Designing a minibinder for a CHRD domain protein

The target is a CHRD domain-containing protein from Candidatus Peregrinibacteria.

Target sequence: MKRVQPFLISFSLLLLACSRTTVGVDSESIGEQVVPQVIPGPGPVEVPGHGQELWFAVGAMTGAPGVNANGVAQAHYLEDGTGIVTVQLNIERAPEGSFFEAWLVSPSGRISLGHLRTPFGDVRHSLKYLEKQDVRSYGKLEVTRELDDGNAAPGVVVAEAMLKERNR

Starting binder: QVLLYFLQEIYNYIVIVKNYIDDPEEARKHLKKYKKNFPFQEKVYAKNRGIDDDKEVKYYFKLALKILEAFLKFLEKQ

Computed backbone of the complex, before any changes:
């Protein structure tokens, strides 16, 4: 089998950079925009308005047993104390009356990152979390399926990513 | 539409390869799970979009799978 040339990787990076426009841009509703994802280069990263990136972690999303899911989770901690977490998850859409919620998880506790959105109406789910929150200590991202019935009953884990700190 | 899905998939493969380059076996493990899931993901995508037997969808899913296999071969050599 022939090895794929490095040029395909470079070409794909250019296409991803150019694909920042999302389907559904016509919507005038206040809502979560699909955050453009950019492959960061080597060296220090600064985020306008938040300072230098102090910490970066990545994890591949894996479905729970019996669940078919893929994706990527990325986490950043910035100089001003801001935590950023992005999730892209391909999974079968939640049944009507339910939704997906993402969490950062550690042995000592968990915090909600919010609901995943389906901006394209297909398998693609996304979330961007941005808050004054130190996100470095959690180690794991979980996605649960929650009932949309006003009951706070615990959700079922459908996917997870182990967040591993990476050097730029 | 399906082009944007394809570009998102390629991005995800690149993120995994780049950020696990110091552990190619772990990167390979994650991409193998992607490959194992691939036929189901195509079926669910088509179901969610209300399309059946669409040539453009089949083309881009086949192309994404070929690229995924190329990344797996690249990682095998690391």
């Amino acid at each position: 089998m022939k090895r794929v040339q490095p040029f395909l990787i470079s070409f794909s990076l250019l296409l991803l950079a150019c694909s920042r426009t999302t389907v559904g841009v016509d919507s005038e509703s206040i809502g979560e925009q699909v955050v453009p994802q950019v492959i960061p280069g080597p060296g220090p990263v600064e985020v306008p308005g938040h300072g230098q990136e102090l910490w970066f972690a990545v994890g591949a999303m894996t479905g729970a047993p019996g669940v078919n899911a893929n994706g990527v989770a990325q986490a950043h901690y910035l100089e001003d104390g801001t935590g950023i977490v992005t999730v892209q998850l391909n999974i079968e859409r939640a049944p009507e009356g339910s939704f997906f919620e993402a969490w950062l998880v550690s042995p000592s506790g968990r915090i909600s990152l919010g609901h995943l959105r389906t901006p394209f109406g297909d398998v693609r789910h996304s979330l961007k979390y941005l808050e004054k929150q130190d996100v470095r200590s959690y180690g794991k991202l979980e996605v649960t399926r929650e009932l949309d019935d006003g009951n706070a009953a615990p959700g079922v884990v459908v996917a997870e990513a182990m967040l591993k700190e990476r050097n730029r | 539409q399906v082009l944007l899905y394809f570009l998102q998939e390629i991005y995800n493969y690149i993120v995994i390869v780049k950020n696990y380059i110091d552990d190619p076996e772990e990167a390979r493990k994650h991409l193998k799970k992607y490959k194992k899931n691939f036929p189901f993901q195509e079926k669910v995508y088509a179901k969610n979009r209300g399309i059946d037997d669409d040539k453009e969808v089949k083309y881009y899913f086949k192309l994404a799978l070929k690229i995924l296999e190329a990344f797996l071969k690249f990682l095998e050599k690391q």

All structures and binding effects described here are computed predictions, and none has been measured.

What does K73E do in the binder's third helix? Prediction: The swap impairs binding, and the starting design remains the baseline. Neither Lys73 nor Glu73 keeps steady contact with the target. The binder shifts position when the charge is reversed, but the contacts do not explain the loss.

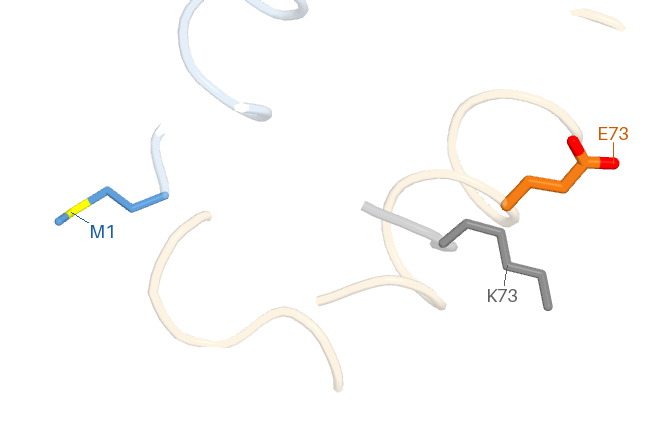
K73E near target Met1, with the old side chain gray, the new one orange and target residues blue. In every panel, a dashed line is a polar contact in that particular model; only those that persist from model to model count as bonds in the text.

How does I10M fare in the first helix? Prediction: It strongly destabilizes the complex. Ile10 grazes target Ser12, while Met10 has no steady partner. The binder moves, gaining contact with target Arg166 but losing links to Gln88, Gln74 and Val72. Branched isoleucine may support the helix's placement better than flexible methionine.

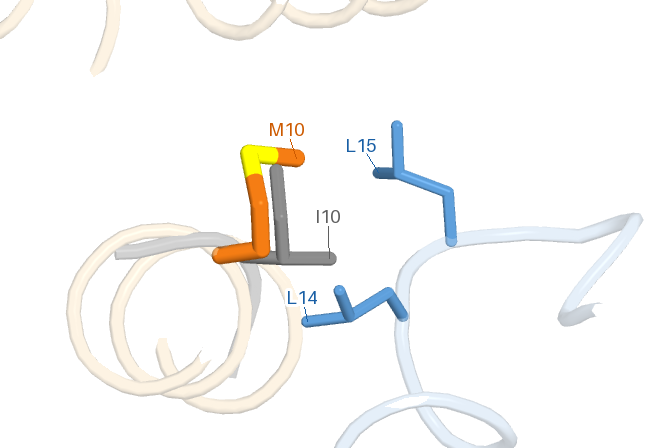
I10M beside target Leu14 and Leu15.

What about Q8R, also in the first helix? Prediction: Affinity is lower. Gln8 rests against target Gln88. Arg8 keeps that contact and adds a hydrogen bond, but binder Asn12 loses its own bond to Gln88, so arginine may be displacing a more useful partner.

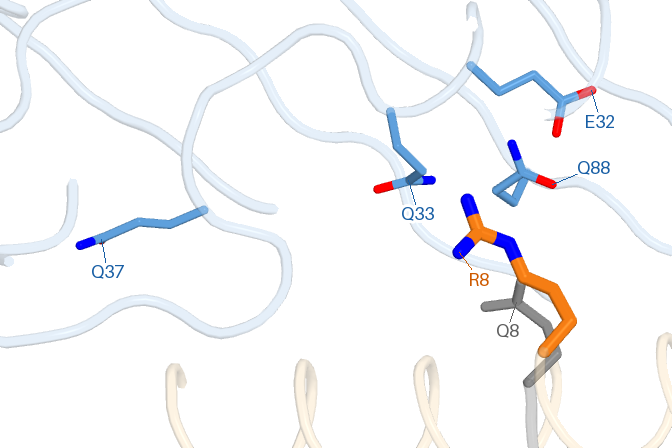
Q8R with target Glu32, Gln33, Gln37 and Gln88.

What follows from N48D in the second helix? Prediction: Binding improves, and this design becomes the baseline. Like Asn48, Asp48 lies against target Asp122 and hydrogen-bonds to the Val123 backbone, but it also forms a salt bridge with Arg93. Adding a complementary charge without changing shape probably explains the gain, although nearby hydrogen bonds also rearrange, including new ones to target Asn90.

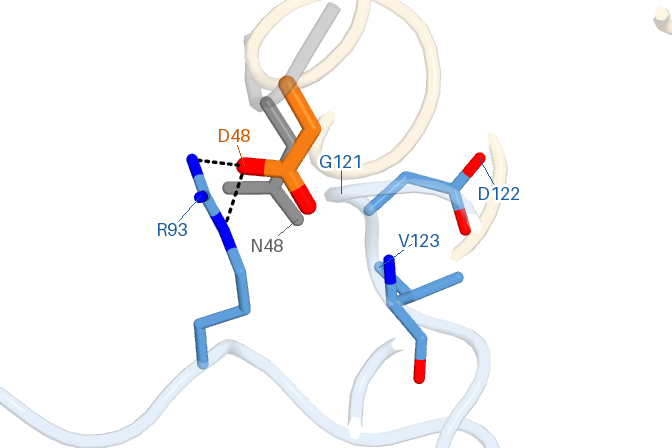
N48D with target Arg93, Asp122 and Val123.

How does the second helix respond to H30Y? Prediction: The swap is very harmful. His30 sits against target Ala60, whereas the Tyr30 design cannot be placed reliably on the target. The larger ring may not fit against this strand.

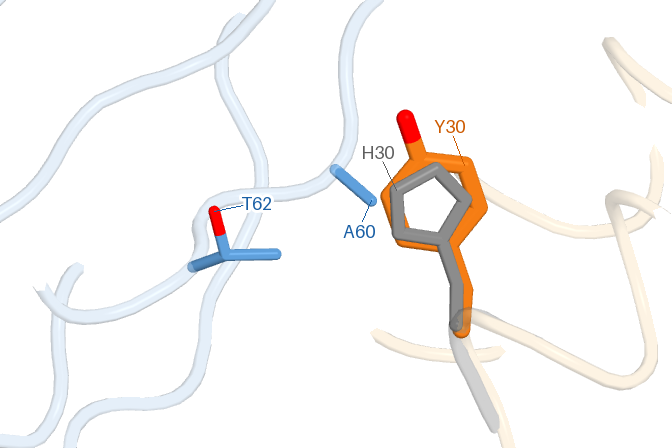
H30Y near target Ala60 and Thr62.

What happens with Y5G, early in the first helix? Prediction: Affinity is much lower. Tyr5 hydrogen-bonds to target Asn90 and leans on Arg124, which Gly5 only brushes. Contacts with target Gln88, Gln37 and Ala60 also disappear. Removing the ring probably costs packing, and glycine may loosen the helix.

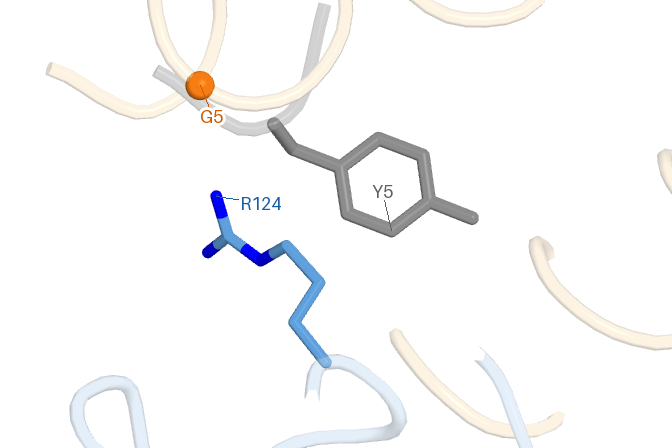
Y5G beside target Arg124.

What is the effect of N12S, midway along that helix? Prediction: It greatly impairs binding. Asn12 contacts target Val72 and hydrogen-bonds to Gln88, while Ser12 just skims Gly71. Binder Gln8 and Ile16 also lose contact with Gln88 and Val72, respectively. Serine seems too short to hold these strands.

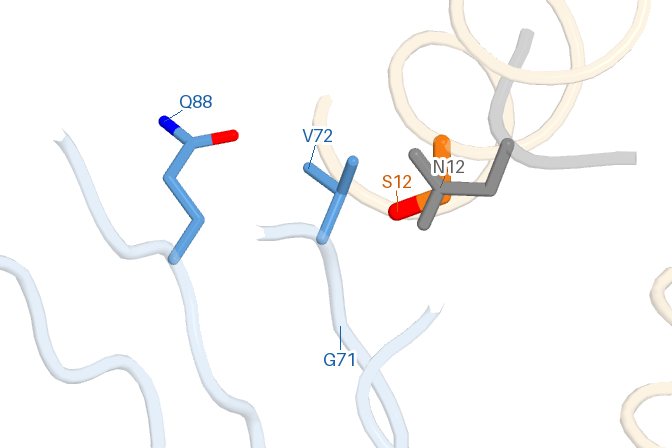
N12S with target Gly71, Val72 and Gln88.

How does I14L compare in the first helix? Prediction: It is harmless but brings no gain, so Ile14 stays. Isoleucine has only a glancing contact with target Ile39, while leucine settles against Phe11 in a target helix. Either hydrophobic shape appears acceptable.

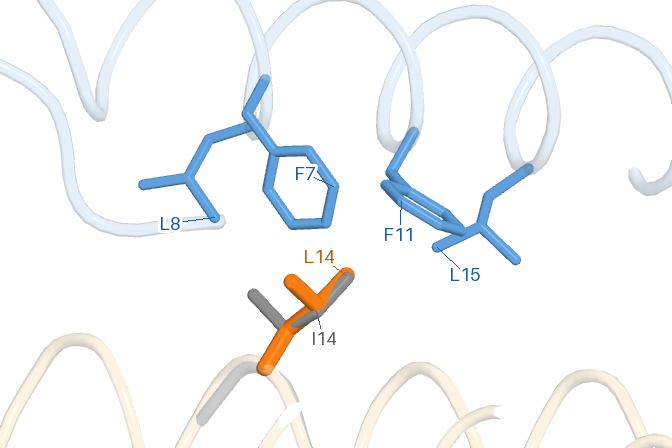
I14L with target Phe7, Leu8, Phe11 and Leu15.

What comes of N37Q in the second helix? Prediction: Affinity is about the same, and the baseline stands. Asn37 hydrogen-bonds to target Asn68, Asn70 and the Ala69 backbone. The longer Gln37 keeps the Ala69 bond and still touches Asn68. Other bonds are lost, but new links from binder Asp23 to target Lys164 and binder His30 to target Thr62 may compensate.

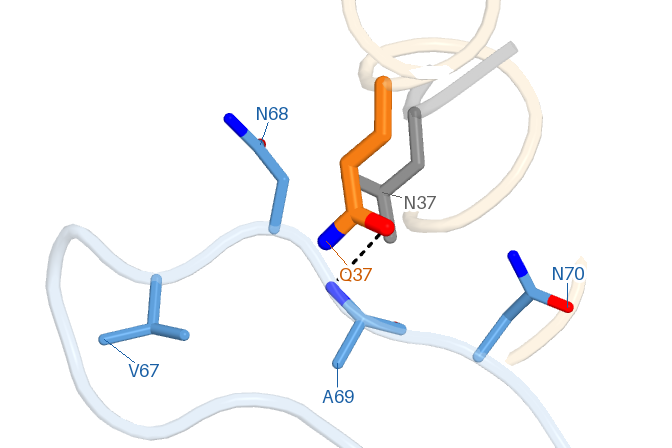
N37Q with target Asn68, Ala69 and Asn70.

What does I16V do in the first helix? Prediction: It severely destabilizes the complex. Ile16 fits against target Ala60 and Val72, but with Val16 no dependable binding arrangement emerges. Valine is just one carbon smaller, suggesting that this hydrophobic patch needs isoleucine's full reach.

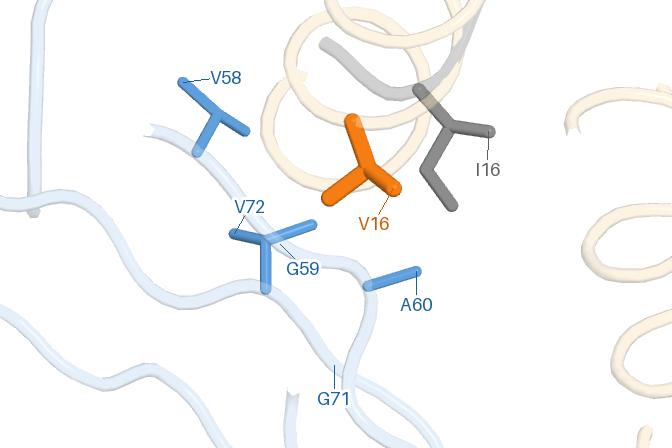
I16V with target Val58, Ala60 and Val72.

How does K47L fare in the second helix? Prediction: The design is far inferior by the score. Lys47 forms a salt bridge with target Glu92, and with Leu47 the binder's placement becomes uncertain. A plausible cause is that leucine offers this acidic loop residue no charged partner.

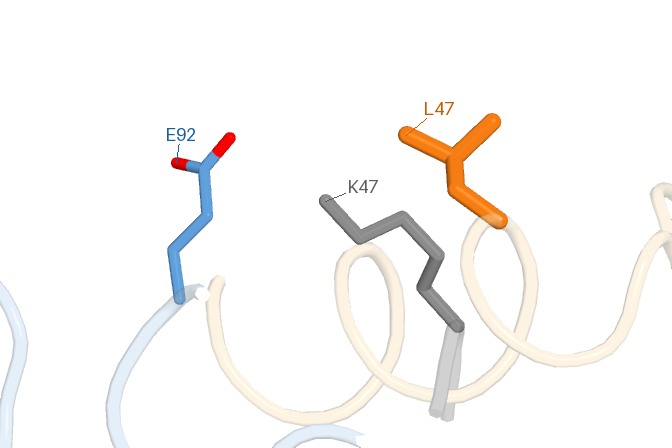
K47L beside target Glu92.

What about Y34D in the same helix? Prediction: Binding is heavily impaired. Tyr34 lies against target Asn70 and hydrogen-bonds to it through the binder backbone. Asp34 keeps the contact without the bond, and binder Asn37 loses its bonds to target Asn68. A small, charged side chain probably cannot brace this region as the ring does.

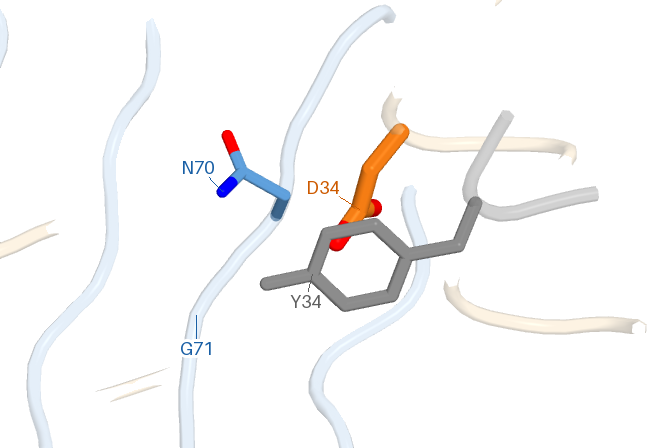
Y34D with target Asn70 and Gly71.

What changes with Y11N in the first helix? Prediction: Affinity hardly moves, and Tyr11 is retained. Tyrosine covers target Gln37, Val38 and Ile39 and hydrogen-bonds to Gln74, whereas Asn11 only grazes Ile39. A new bond from binder Gln8 to target Gln88 may offset this, or the tyrosine's contacts may contribute little.

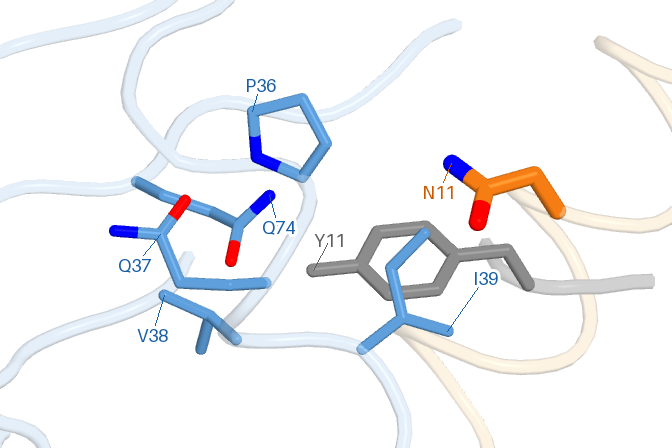
Y11N with target Gln37, Val38, Ile39 and Gln74.

What does N19A do at the end of the first helix? Prediction: It stabilizes the complex and joins N48D in the baseline. Asn19 touches target Val58 and Arg166, with a backbone hydrogen bond to the latter. Ala19 keeps only the Val58 contact. The lost contacts do not explain the gain, but alanine favors helices and may suit the nonpolar valine better.

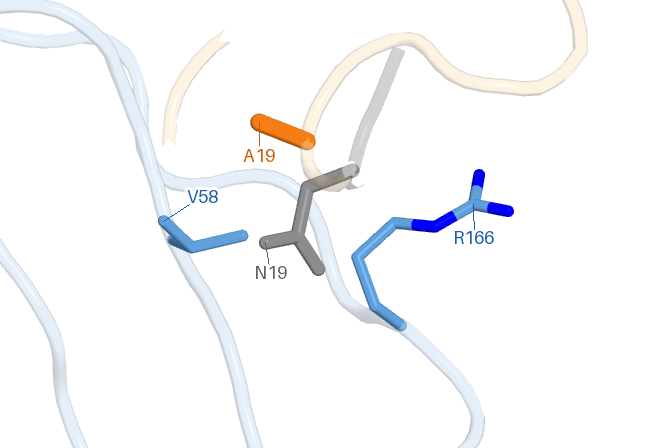
N19A with target Val58 and Arg166.

How does Y5F compare in the first helix? Prediction: The swap is neutral, leaving Tyr5 in place. Phe5 gives up the hydrogen bond to target Asn90 but still rests against Arg124. Together with Y5G, this suggests that the ring matters much more than the hydroxyl.

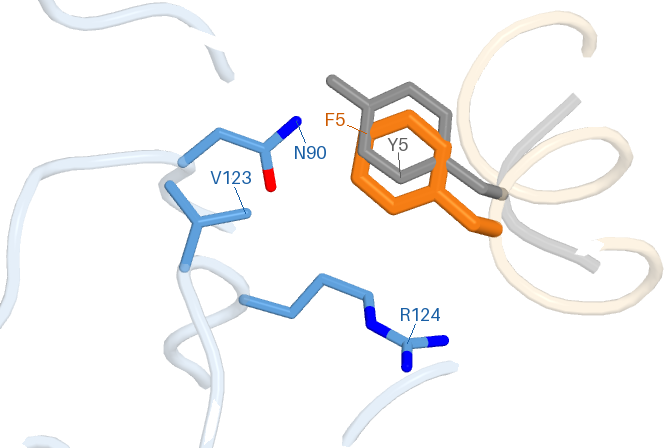
Y5F with target Asn90, Val123 and Arg124.

What results from K18W, late in that helix? Prediction: Affinity is essentially unchanged, so Lys18 stays. Lysine touches target Val38, while Trp18 spreads across Ile39, Pro40, Phe56 and Arg166 and makes a backbone hydrogen bond to Arg166. The contacts do not show why this broader coverage brings no benefit.

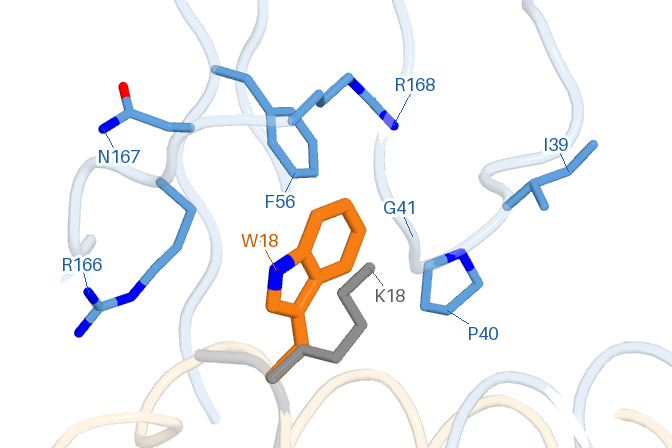
K18W with target Ile39, Pro40, Phe56 and Arg166.

The best design carries N19A/N48D. Its predicted binding is far better than the starting design's, and its interface is modelled with confidence.

Final binder: QVLLYFLQEIYNYIVIVKAYIDDPEEARKHLKKYKKNFPFQEKVYAKDRGIDDDKEVKYYFKLALKILEAFLKFLEKQ

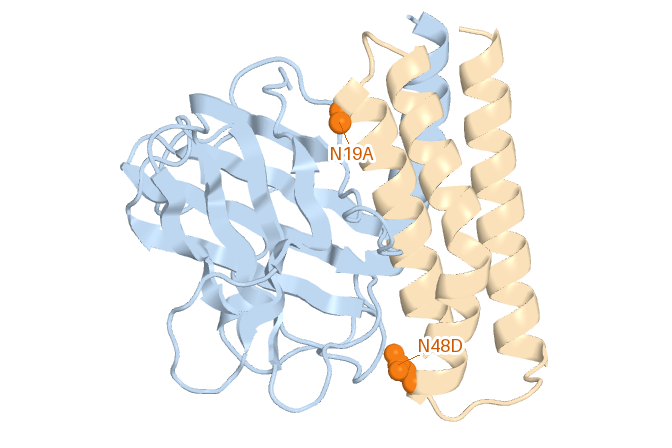
The final complex, with the target pale blue, the binder pale orange and the N19A/N48D side chains as orange spheres.

What does this target want from a binder? The predictions favor a first helix fitted closely to the target's strands: an aromatic ring at binder position 5 against Arg124, Asn12 reaching Val72 and Gln88, Ile16 against Ala60 and Val72, and a small Ala19 beside Val58. They also favor keeping Gln8 and Ile10. In the final model, Ile10, Ile14 and hydrophobic residues of the third helix meet the target's N-terminal helix, though the third helix's contribution there is untested.

On the second helix, the predictions favor His30 against target Ala60, Tyr34 against Asn70, an amide at position 37 by the Asn68 loop, and a negative charge at position 48 facing Arg93. Lys47 is worth keeping, even though its salt bridge with target Glu92 is absent from the final model.

The predictions argue against shrinking binder positions 5, 12 or 16 to glycine, serine or valine, respectively, and against tyrosine at 30, aspartate at 34, leucine at 47 or glutamate at 73. Positions 11, 14 and 18 look more tolerant, and extra contact there does not by itself raise predicted affinity.